Mutating an antibody Fv against an IS110-like transposase domain

The target was an IS110-like transposase N-terminal domain-containing protein from Actinomycetes, possibly just one domain of it. The site comprised a helical face, a neighboring strand and loop, and part of another helix, mixing hydrophobic and charged side chains.

Target sequence: MAVPELWAGTDAGKAEHHCVVIDTEGKRKLSRRVANDEAALLQLIADVLALSGGEPVTWAIDLNAGGAALMIALLTDRFRMRFVEGLGSWVWCRQDLGCVC

Starting Fv: VH: DVQLQESGPSLVKPSQTLSLTCSVTGDSISNFDLSWIRKFPGNRLEYMGFVLEGGTKEYNPSLKSRISITRDTSKNQYYLDLNSVTTEDTATYYCANKGGDYWGQGTLVTVSA VL: DIVLTQSPATLSVTPGNSVSLSCRASQSVSALFHWYQQKSHESPRLLIKYERYRDSGIPSRFSGSGSGTDFTLSINSVETEDFGMYFCQQIYQFPYTFGGGTKLEIK

Predicted starting complex, target first:
Amino acid sequence: MAVPELWAGTDAGKAEHHCVVIDTEGKRKLSRRVANDEAALLQLIADVLALSGGEPVTWAIDLNAGGAALMIALLTDRFRMRFVEGLGSWVWCRQDLGCVC
Amino acid sequence: DVQLQESGPSLVKPSQTLSLTCSVTGDSISNFDLSWIRKFPGNRLEYMGFVLEGGTKEYNPSLKSRISITRDTSKNQYYLDLNSVTTEDTATYYCANKGGDYWGQGTLVTVSA
Amino acid sequence: DIVLTQSPATLSVTPGNSVSLSCRASQSVSALFHWYQQKSHESPRLLIKYERYRDSGIPSRFSGSGSGTDFTLSINSVETEDFGMYFCQQIYQFPYTFGGGTKLEIK
């Protein structure tokens, strides 16, 4: 079954991140707190890729708290993925997302 | 310590449904991601599917019309159902956490008339 | 599906010598790549996760490296308990796939 395009909204922090993944219909596919270390972030990226079925994923990352550097480096340098800055969580703020509201 | 254990019949007839249980001890599955993986005779491994802690599932497309993975958090168990089996489904079936660092002992299921 | 080709199929080694096992992916899987050991009548055991990170309790004689498509598991000074099957796995693209295995056996 084809997987629709996904959004991965991330509330970045120094010790951990909170990532919520939604599809184009707004259905929550994943909500996870992830330690800010390489192995944990690689597991998150792998799980998001599995849910995408090879389709593009747009990562929205809230940079206000700091701590996003490792995640951004993995996404851009190792996986050549794009992210957008989540300024005050405007891009993906939903009541049920938890990471920006 | 987290432990996983598969259980179910060791012999299933063709066209029936193969049903297995993965029992988890040492932690609650409400915060757990689980995989089902099988090993065929001849050492070929196949990833069957997973279920995340929130309930999101993905199935291997080769099995998608026949497979169901479910769970019961009150019993701390996961279930695998594989419909319409043939002798080609004879394998050792494993449950494992999605990270791959905890595996059950495996259970051999033979599909034979 | 991403095909993982392991080579050699069988590797004979005298204990104390070092070996390298190869796994080649049909396309880049980045660092989303694991190595497992499986001995007779046992379940798979995770050795190396994410190309290069040893799982908890894995001896330091095991190490992994890779380039996105070509991956190597190295075992320095093989011990008798190391003999068995070794499988690589990619977790880059679902369905996740495994290599066909390398049997490490005593020479």
């Amino acid at each position: 079954m084809a997987v629709p395009e996904l959004w991965a909204g991330t509330d970045a922090g120094k010790a951990e991140h909170h990532c919520v993944v939604i599809d184009t219909e707004g259905k929550r596919k994943l909500s996870r707190r992830v330690a800010n270390d390489e192995a944990a972030l690689l597991q998150l990226i792998a799980d998001v890729l599995a849910l995408s079925g090879g389709e593009p994923v747009t990562w929205a990352i809230d940079l206000n708290a700091g701590g996003a550097a490792l995640m951004i480096a993995l996404l851009t340098d190792r996986f050549r993925m794009r992210f957008v800055e989540g300024l005050g969580s405007w891009v993906w703020c939903r009541q049920d997302l938890g990471c920006v509201c | 310590d987290v432990q996983l254990q598969e259980s179910g019949p060791s012999l299933v007839k063709p066209s029936q449904t193969l049903s297995l249980t993965c029992s988890v001890t040492g932690d609650s599955i409400s915060n757990f991601d689980l995989s089902w993986i099988r090993k065929f005779p001849g050492n070929r491994l196949e990833y069957m599917g997973f279920v995340l802690e929130g309930g999101t599932k993905e199935y291997n497309p080769s099995l998608k019309s026949r497979i169901s993975i479910t769970r019961d958090t009150s019993k701390n168990q996961y279930y695998l159902d594989l419909n319409s089996v043939t002798t080609e489904d004879t394998a050792t079936y494993y449950c494992a956490n999605k990270g791959g660092d905890y595996w059950g002992q495996g259970t051999l299921v033979t599909v034979s008339a | 599906d991403i095909v993982l080709t392991q080579s050699p199929a069988t590797l004979s080694v005298t204990p104390g010598n070092s070996v390298s096992l190869s796994c080649r992916a049909s396309q880049s899987v980045s660092a989303l790549f694991h190595w497992y050991q499986q001995k007779s009548h046992e379940s798979p055991r995770l050795l190396i996760k994410y190309e290069r990170y040893r799982d908890s309790g894995i001896p330091s004689r095991f190490s992994g490296s890779g380039s996105g498509t070509d991956f190597t598991l190295s075992i320095n000074s093989v011990e008798t308990e190391d003999f068995g099957m070794y499988f690589c796995q990619q977790i880059y693209q679902f369905p996740y796939t495994f290599g066909g295995g390398t049997k490490l056996e005593i020479k």

Every structure and every effect on binding described here was computed, not measured. Numbering is sequential along each chain and follows no antibody scheme. Binder residues carry a VH or VL label, and unlabeled residues belong to the target. Each trial mutated the incumbent, the best design up to that point.

1. VL S30R/Y96R replaced VL Ser30, which lay against Phe79, and VL Tyr96, which covered Ala50. The design ranked far lower, and no reliable binding pose emerged. Two long, charged side chains may have suited these nonpolar contacts poorly, though neither was tested alone.

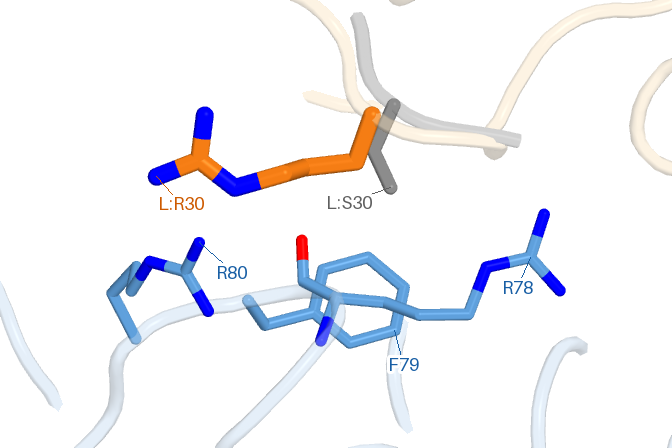
VL S30R near target Arg78, Phe79 and Arg80, with the old side chain gray, the new one orange and target residues blue, as in all close-ups. The close-ups each come from a single predicted structure, whose polar contacts are dashed; the text counts only contacts that most of the models share.

2. VH E58K/K98L came with VL F33L. VH Glu58 had grazed Ala50 and Leu51, VH Lys98 had formed a salt bridge with Asp47, and VL Phe33 had made no lasting contact. The calculation strongly disfavored the combination and could not place it with confidence. Leucine cannot pair with Asp47, which was one plausible cost.

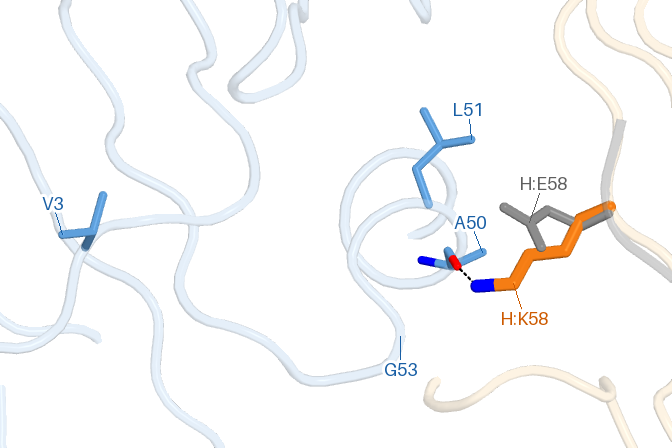
VH E58K near target Ala50 and Leu51.

3. VH E58M and VL Y50H changed the glutamate skimming Ala50 and Leu51 and a tyrosine that rested on Ala39, Leu42 and Gln43, hydrogen bonding to the last. The modelled interaction got stronger, and this became the incumbent. VH Met58 settled against Ala50 and Leu51, while VL His50 kept the tyrosine's contacts and added a hydrogen bond to the Ala39 backbone. Methionine probably suited that hydrophobic patch better than a carboxylate, but either mutation could have contributed.

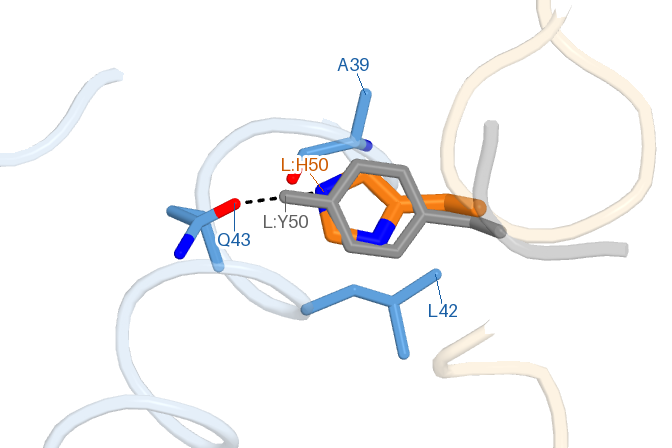
VL Y50H with target Ala39, Leu42 and Gln43.

4. VH F50Y added a hydroxyl to the ring over Ala50, and VL K49G removed a framework side chain that brushed Ala39. The modelled interface deteriorated sharply. VH Tyr50 still met Ala50 and VL Ala31 reached Leu42, but VH Met58 lost both its contacts and VH Thr56 lost its hydrogen bond to the Lys29 backbone. The hydroxyl may have displaced its neighbors, or glycine may have loosened the framework.

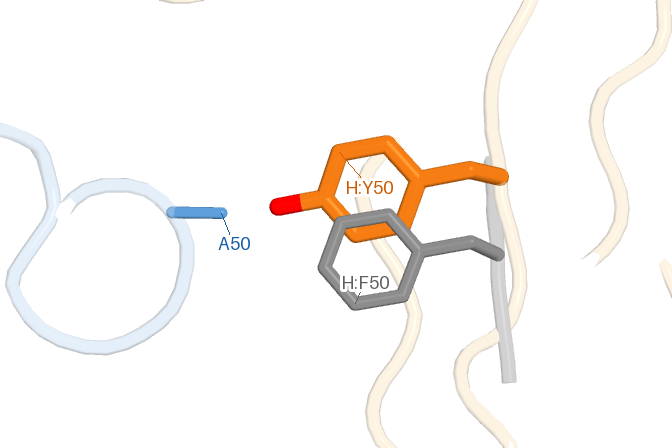
VH F50Y beside target Ala50.

5. VL S30E/L32K put charges in place of the serine beside Phe79 and the leucine nestled among Leu42, Ala46 and Phe79. This ranked far below the incumbent, with no dependable pose. Burying lysine in that hydrophobic cluster was the likelier problem.

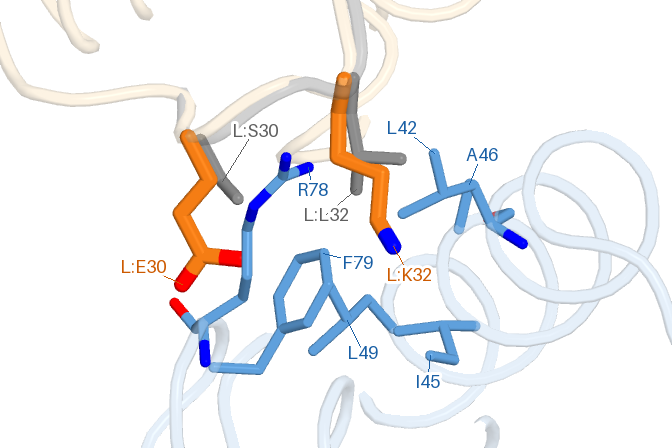
VL S30E/L32K laid onto the earlier design's pose, near target Leu42, Ala46, Arg78 and Phe79.

6. VL H50Y/R52S restored the tyrosine over Ala39, Leu42 and Gln43 and removed an arginine that paired with Glu38 but also sat near Arg78. The ranking was essentially unchanged, so the incumbent stayed. The hydrogen bond to the Ala39 backbone disappeared, and VL Ser52 made no stable contact. Losing an attraction and a repulsion together may have evened out.

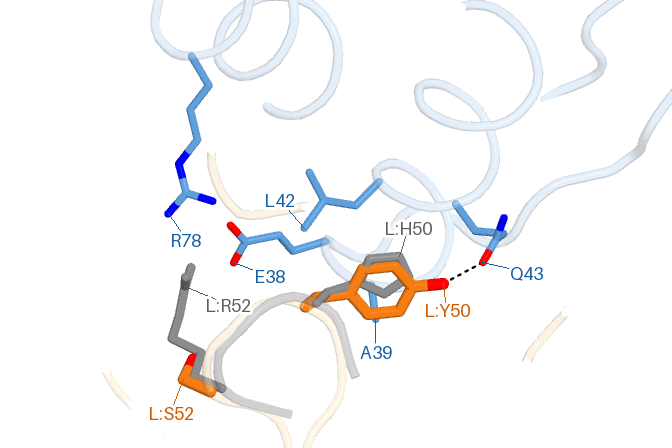
VL H50Y/R52S with target Glu38, Ala39, Leu42, Gln43 and Arg78.

7. VL R52E/Y96L reversed the charge between Glu38 and Arg78 and shrank the residue covering Ala50. The modelled interaction got weaker. VL Glu52 only grazed Arg78, VL Leu96 made no lasting contact, and VH Met58 slipped off Ala50. A salt bridge and some packing had apparently been surrendered for little in return.

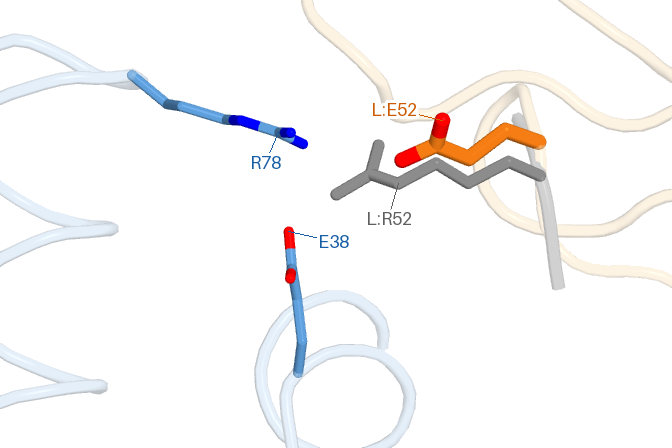
VL R52E with target Glu38 and Arg78.

8. VH S30D/G99T altered two residues without stable target contacts, while VL H50Y again replaced the histidine bonded to Ala39 and Gln43. The calculation favored this design, and all three mutations were carried forward. VH Thr99 now leaned on Gln43, VH Asp30 remained out of contact, and VL Tyr50 kept the Gln43 hydrogen bond but not the one to Ala39. Threonine filling space that glycine left empty was a reasonable, unproven explanation.

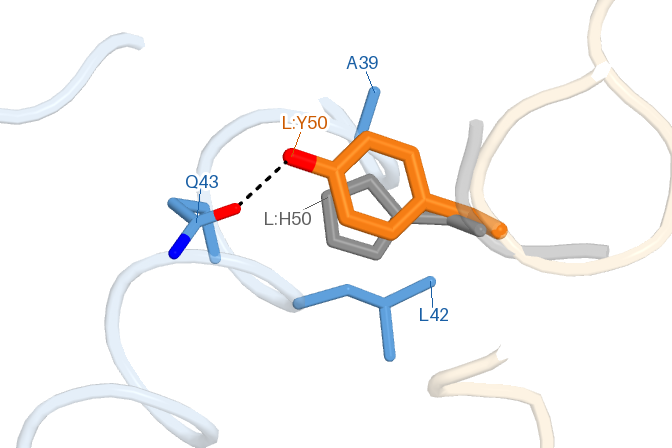
VL H50Y with target Ala39, Leu42 and Gln43.

9. VL Y53Q/Y92S/F94D removed three aromatic rings. VL Tyr53 had touched and hydrogen bonded to Glu38, VL Tyr92 had covered Leu49 and Phe79, and VL Phe94 had met Ala50. The modelled interface deteriorated badly. The glutamine made only glancing contacts, and the other two replacements made no steady ones. New salt bridges, VH Glu53 to Arg32 and VL Glu51 to Arg78, apparently could not repay the lost packing.

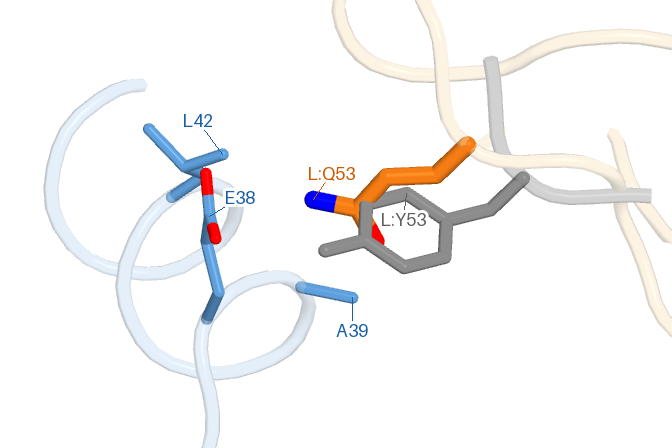
VL Y53Q near target Glu38, Ala39 and Leu42.

10. VH D33Y/E53Y replaced VH Asp33, which paired with Arg32 despite lying close to Asp47, and VH Glu53, which skimmed Ser31. The variant ranked much lower and had no trustworthy pose. Losing the salt bridge, or crowding the strand with two rings, could have been responsible.

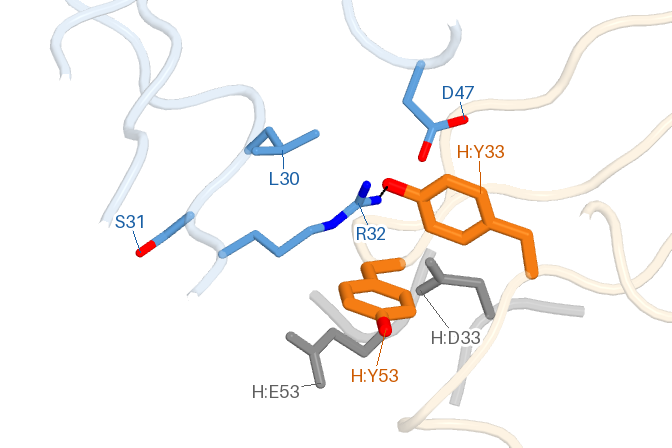
VH D33Y/E53Y near target Leu30, Ser31, Arg32 and Asp47.

11. VH G100M and VL S30D changed a glycine with no steady contact and the serine against Phe79. The modelled interface improved, making this the incumbent. VL Asp30 stayed on Phe79 and gained a salt bridge to Arg78, though VL Tyr96 eased away from Ala50. VH Met100 made no lasting contact, so the new charge pair was the more visible explanation, although it was not isolated. Glutamate at VL position 30 in trial 5 had been confounded by the accompanying lysine.

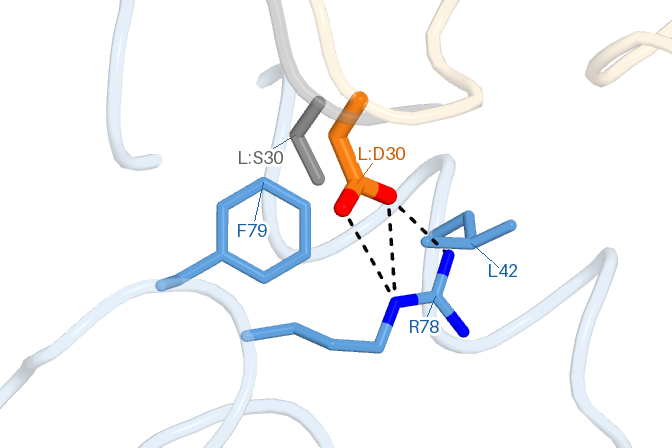
VL S30D with target Leu42, Arg78 and Phe79.

12. VH M58W and VL L32A/Y50I altered the methionine on Leu51, the leucine among Leu42, Ala46 and Phe79, and the tyrosine spanning Ala39, Leu42 and Gln43. The modelled interaction got much weaker. VH Trp58 found no stable contact, VL Ala32 scarcely reached Ala46, and VL Ile50 lost Ala39 and the Gln43 hydrogen bond. VL His34 bonded to Gln43 instead, but the hydrophobic center was probably left underfilled.

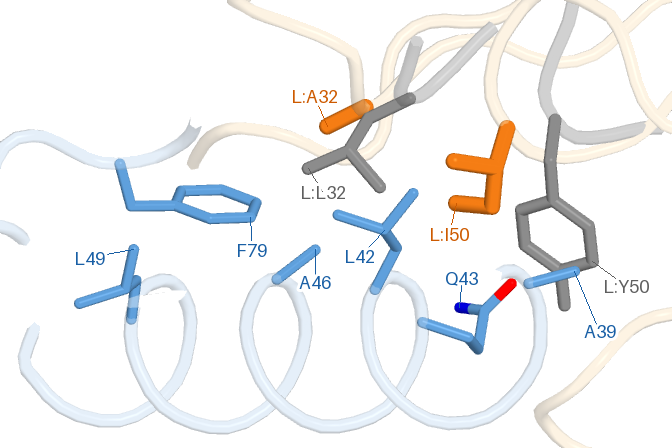
VL L32A/Y50I with target Ala39, Leu42, Gln43, Ala46 and Phe79.

13. VH T99I and VL I91V modified the threonine against Gln43 and the isoleucine against Ala46. The calculation heavily disfavored the pair. VH Ile99 still met Gln43, while the shorter VL Val91 only brushed Ala46. A small gap there, or a greasier neighbor for polar Gln43, may have mattered, but the contacts did not explain so large a drop.

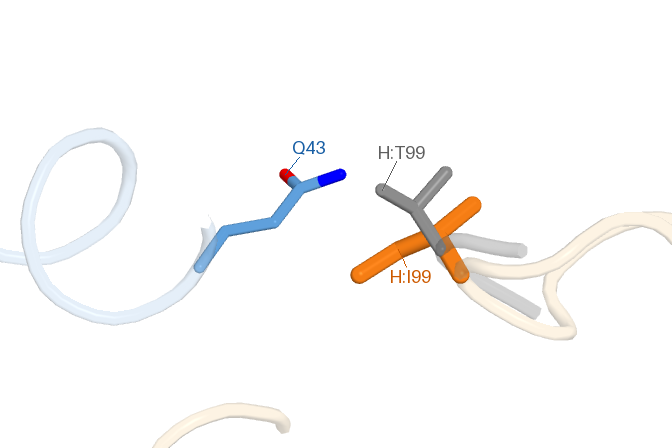
VH T99I beside target Gln43.

14. VH L52F enlarged a leucine resting on Leu30, and VL Y50R/Y53F replaced the tyrosines hydrogen bonded to Gln43 and Glu38, respectively. The design fell far down the ranking and could not be reliably positioned. Crowding near the strand, a charge beside Leu42 and the missing hydroxyls were all possible causes.

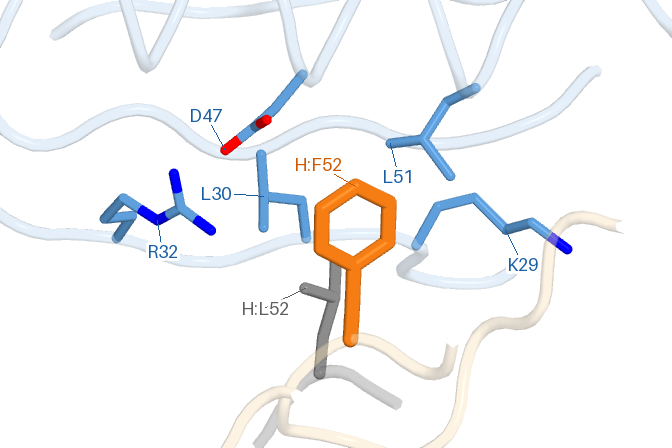
VH L52F near target Lys29, Leu30 and Leu51.

15. VH K98M and VL D30R/Y96G removed the partners of Asp47 and Arg78, along with a tyrosine lightly touching Ala46, Asp47 and Ala50. The modelled interaction weakened. VH Met98 only skimmed Gln43 and Asp47, and VL Gly96 made no steady contact. VL Arg30 lay along Arg78 and Phe79 and bonded to the Arg78 backbone, but approached the like-charged Arg80. Giving up two salt bridges probably outweighed those gains.

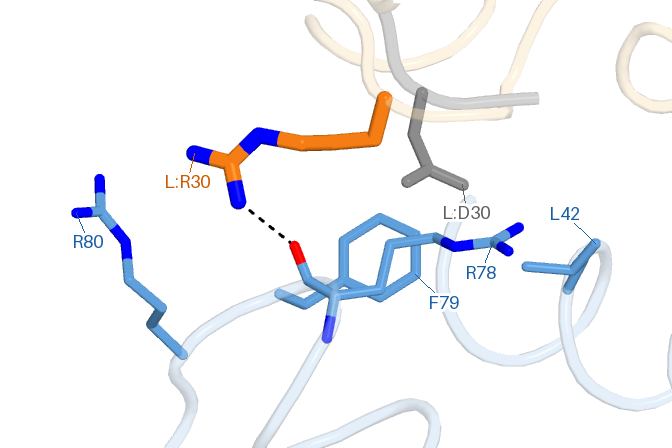
VL D30R with target Arg78, Phe79 and Arg80.

16. VH L52F, at the Leu30 contact, was now combined with VL Y96V, at the tyrosine grazing Ala46, Asp47 and Ala50. The calculation strongly disfavored it and gave no credible pose. Both designs with VH Phe52 had lost their pose, whereas those with leucine or glycine at VL position 96 had kept one, casting suspicion on the phenylalanine's bulk.

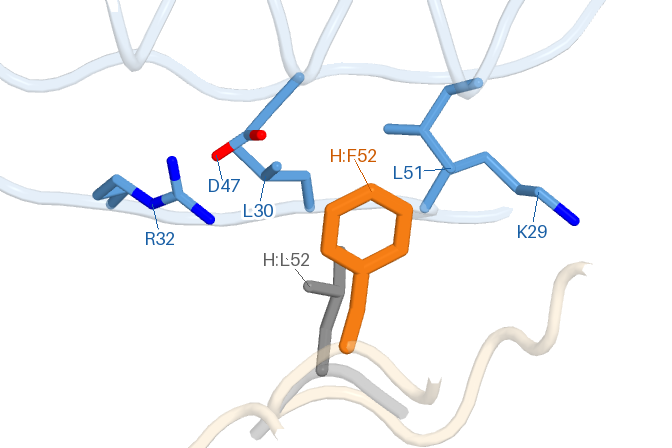
VH L52F near target Leu30, Arg32 and Leu51.

17. VH K98F and VL Y92A replaced the lysine paired with Asp47 and the ring over Leu49 and Phe79. This ranked far lower, with no well-defined placement. It probably sacrificed a salt bridge and a hydrophobic contact at once.

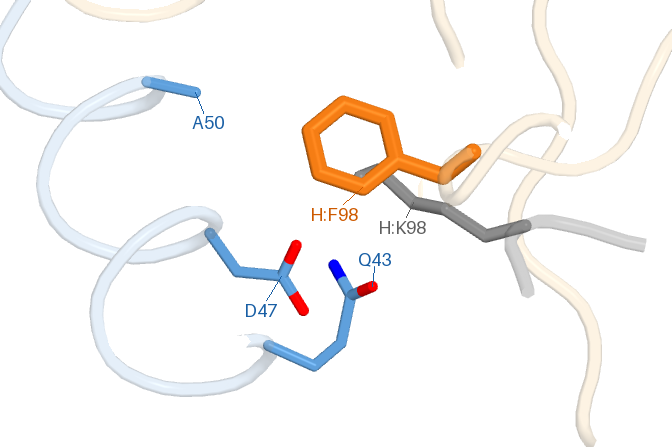
VH K98F near target Gln43, Asp47 and Ala50.

18. VL L32M/Y50T/Y53F changed the leucine among Leu42, Ala46 and Phe79 and the tyrosines bonded to Gln43 and Glu38. The modelled interface deteriorated markedly. VL Met32 kept all the leucine's partners, but VL Thr50 lost Gln43, and VL Phe53 touched Glu38 without a hydrogen bond. VH Thr99 also left Gln43, and VL Ile91 shifted off Ala46. New hydrogen bonds from VL Tyr96 to Asp47 and the Ala46 backbone apparently did not compensate.

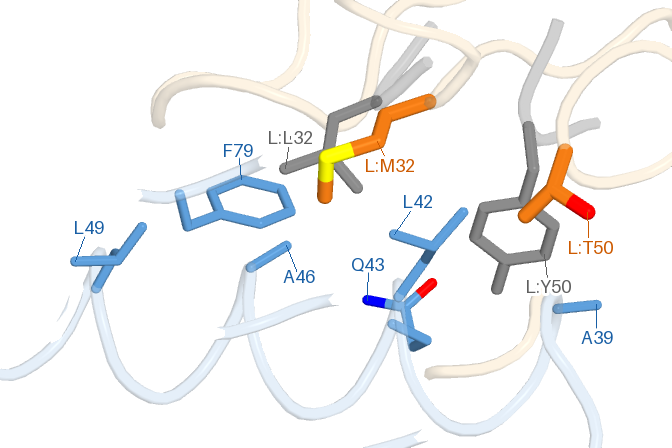
VL L32M/Y50T with target Ala39, Leu42, Gln43, Ala46 and Phe79.

The best design came from trial 11. It carried VH S30D/E58M/G99T/G100M and VL S30D, with VL position 50 back to tyrosine. It ranked far above the start and had a confidently predicted interface.

Final Fv: VH: DVQLQESGPSLVKPSQTLSLTCSVTGDSIDNFDLSWIRKFPGNRLEYMGFVLEGGTKMYNPSLKSRISITRDTSKNQYYLDLNSVTTEDTATYYCANKTMDYWGQGTLVTVSA VL: DIVLTQSPATLSVTPGNSVSLSCRASQSVDALFHWYQQKSHESPRLLIKYERYRDSGIPSRFSGSGSGTDFTLSINSVETEDFGMYFCQQIYQFPYTFGGGTKLEIK

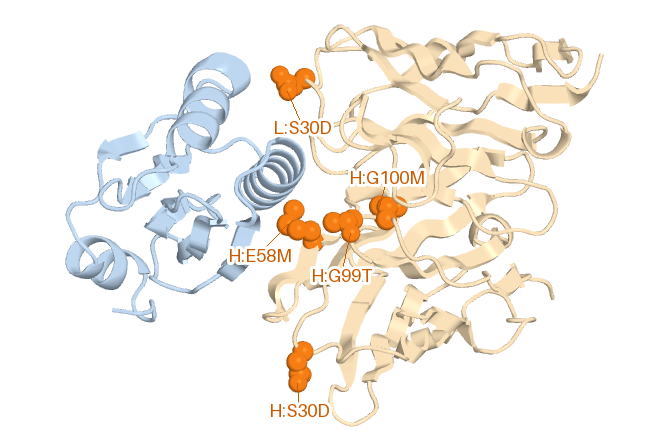
The final complex, with the target pale blue, the binder pale orange and side chains that differ from the start as orange spheres.

Because mutations always came in groups, individual preferences remained inferences. The predictions favored full hydrophobic coverage of the helical face: VL Leu32 among Leu42, Ala46 and Phe79, VL Ile91 on Ala46, VL Tyr92 on Leu49 and Phe79, VH Phe50 and VL Phe94 on Ala50, and VH Met58 on Leu51. Gln43 was best served by a hydrogen-bonding ring, tyrosine or histidine, at VL position 50, with VH Thr99 alongside. VL Tyr53 suited Glu38, while VH Leu52 and VH Thr56 held the strand.

Around this center, the calculation favored complementary charges: VH Asp33 for Arg32, VH Lys98 for Asp47 and VL Asp30 for Arg78. The salt bridge from VL Arg52 to Glu38 seemed more dispensable. It disfavored designs that put charge into the hydrophobic center, shrank its side chains, stripped the tyrosine hydrogen bonds, removed VH Lys98, or introduced large rings at VH positions 33, 52 or 58.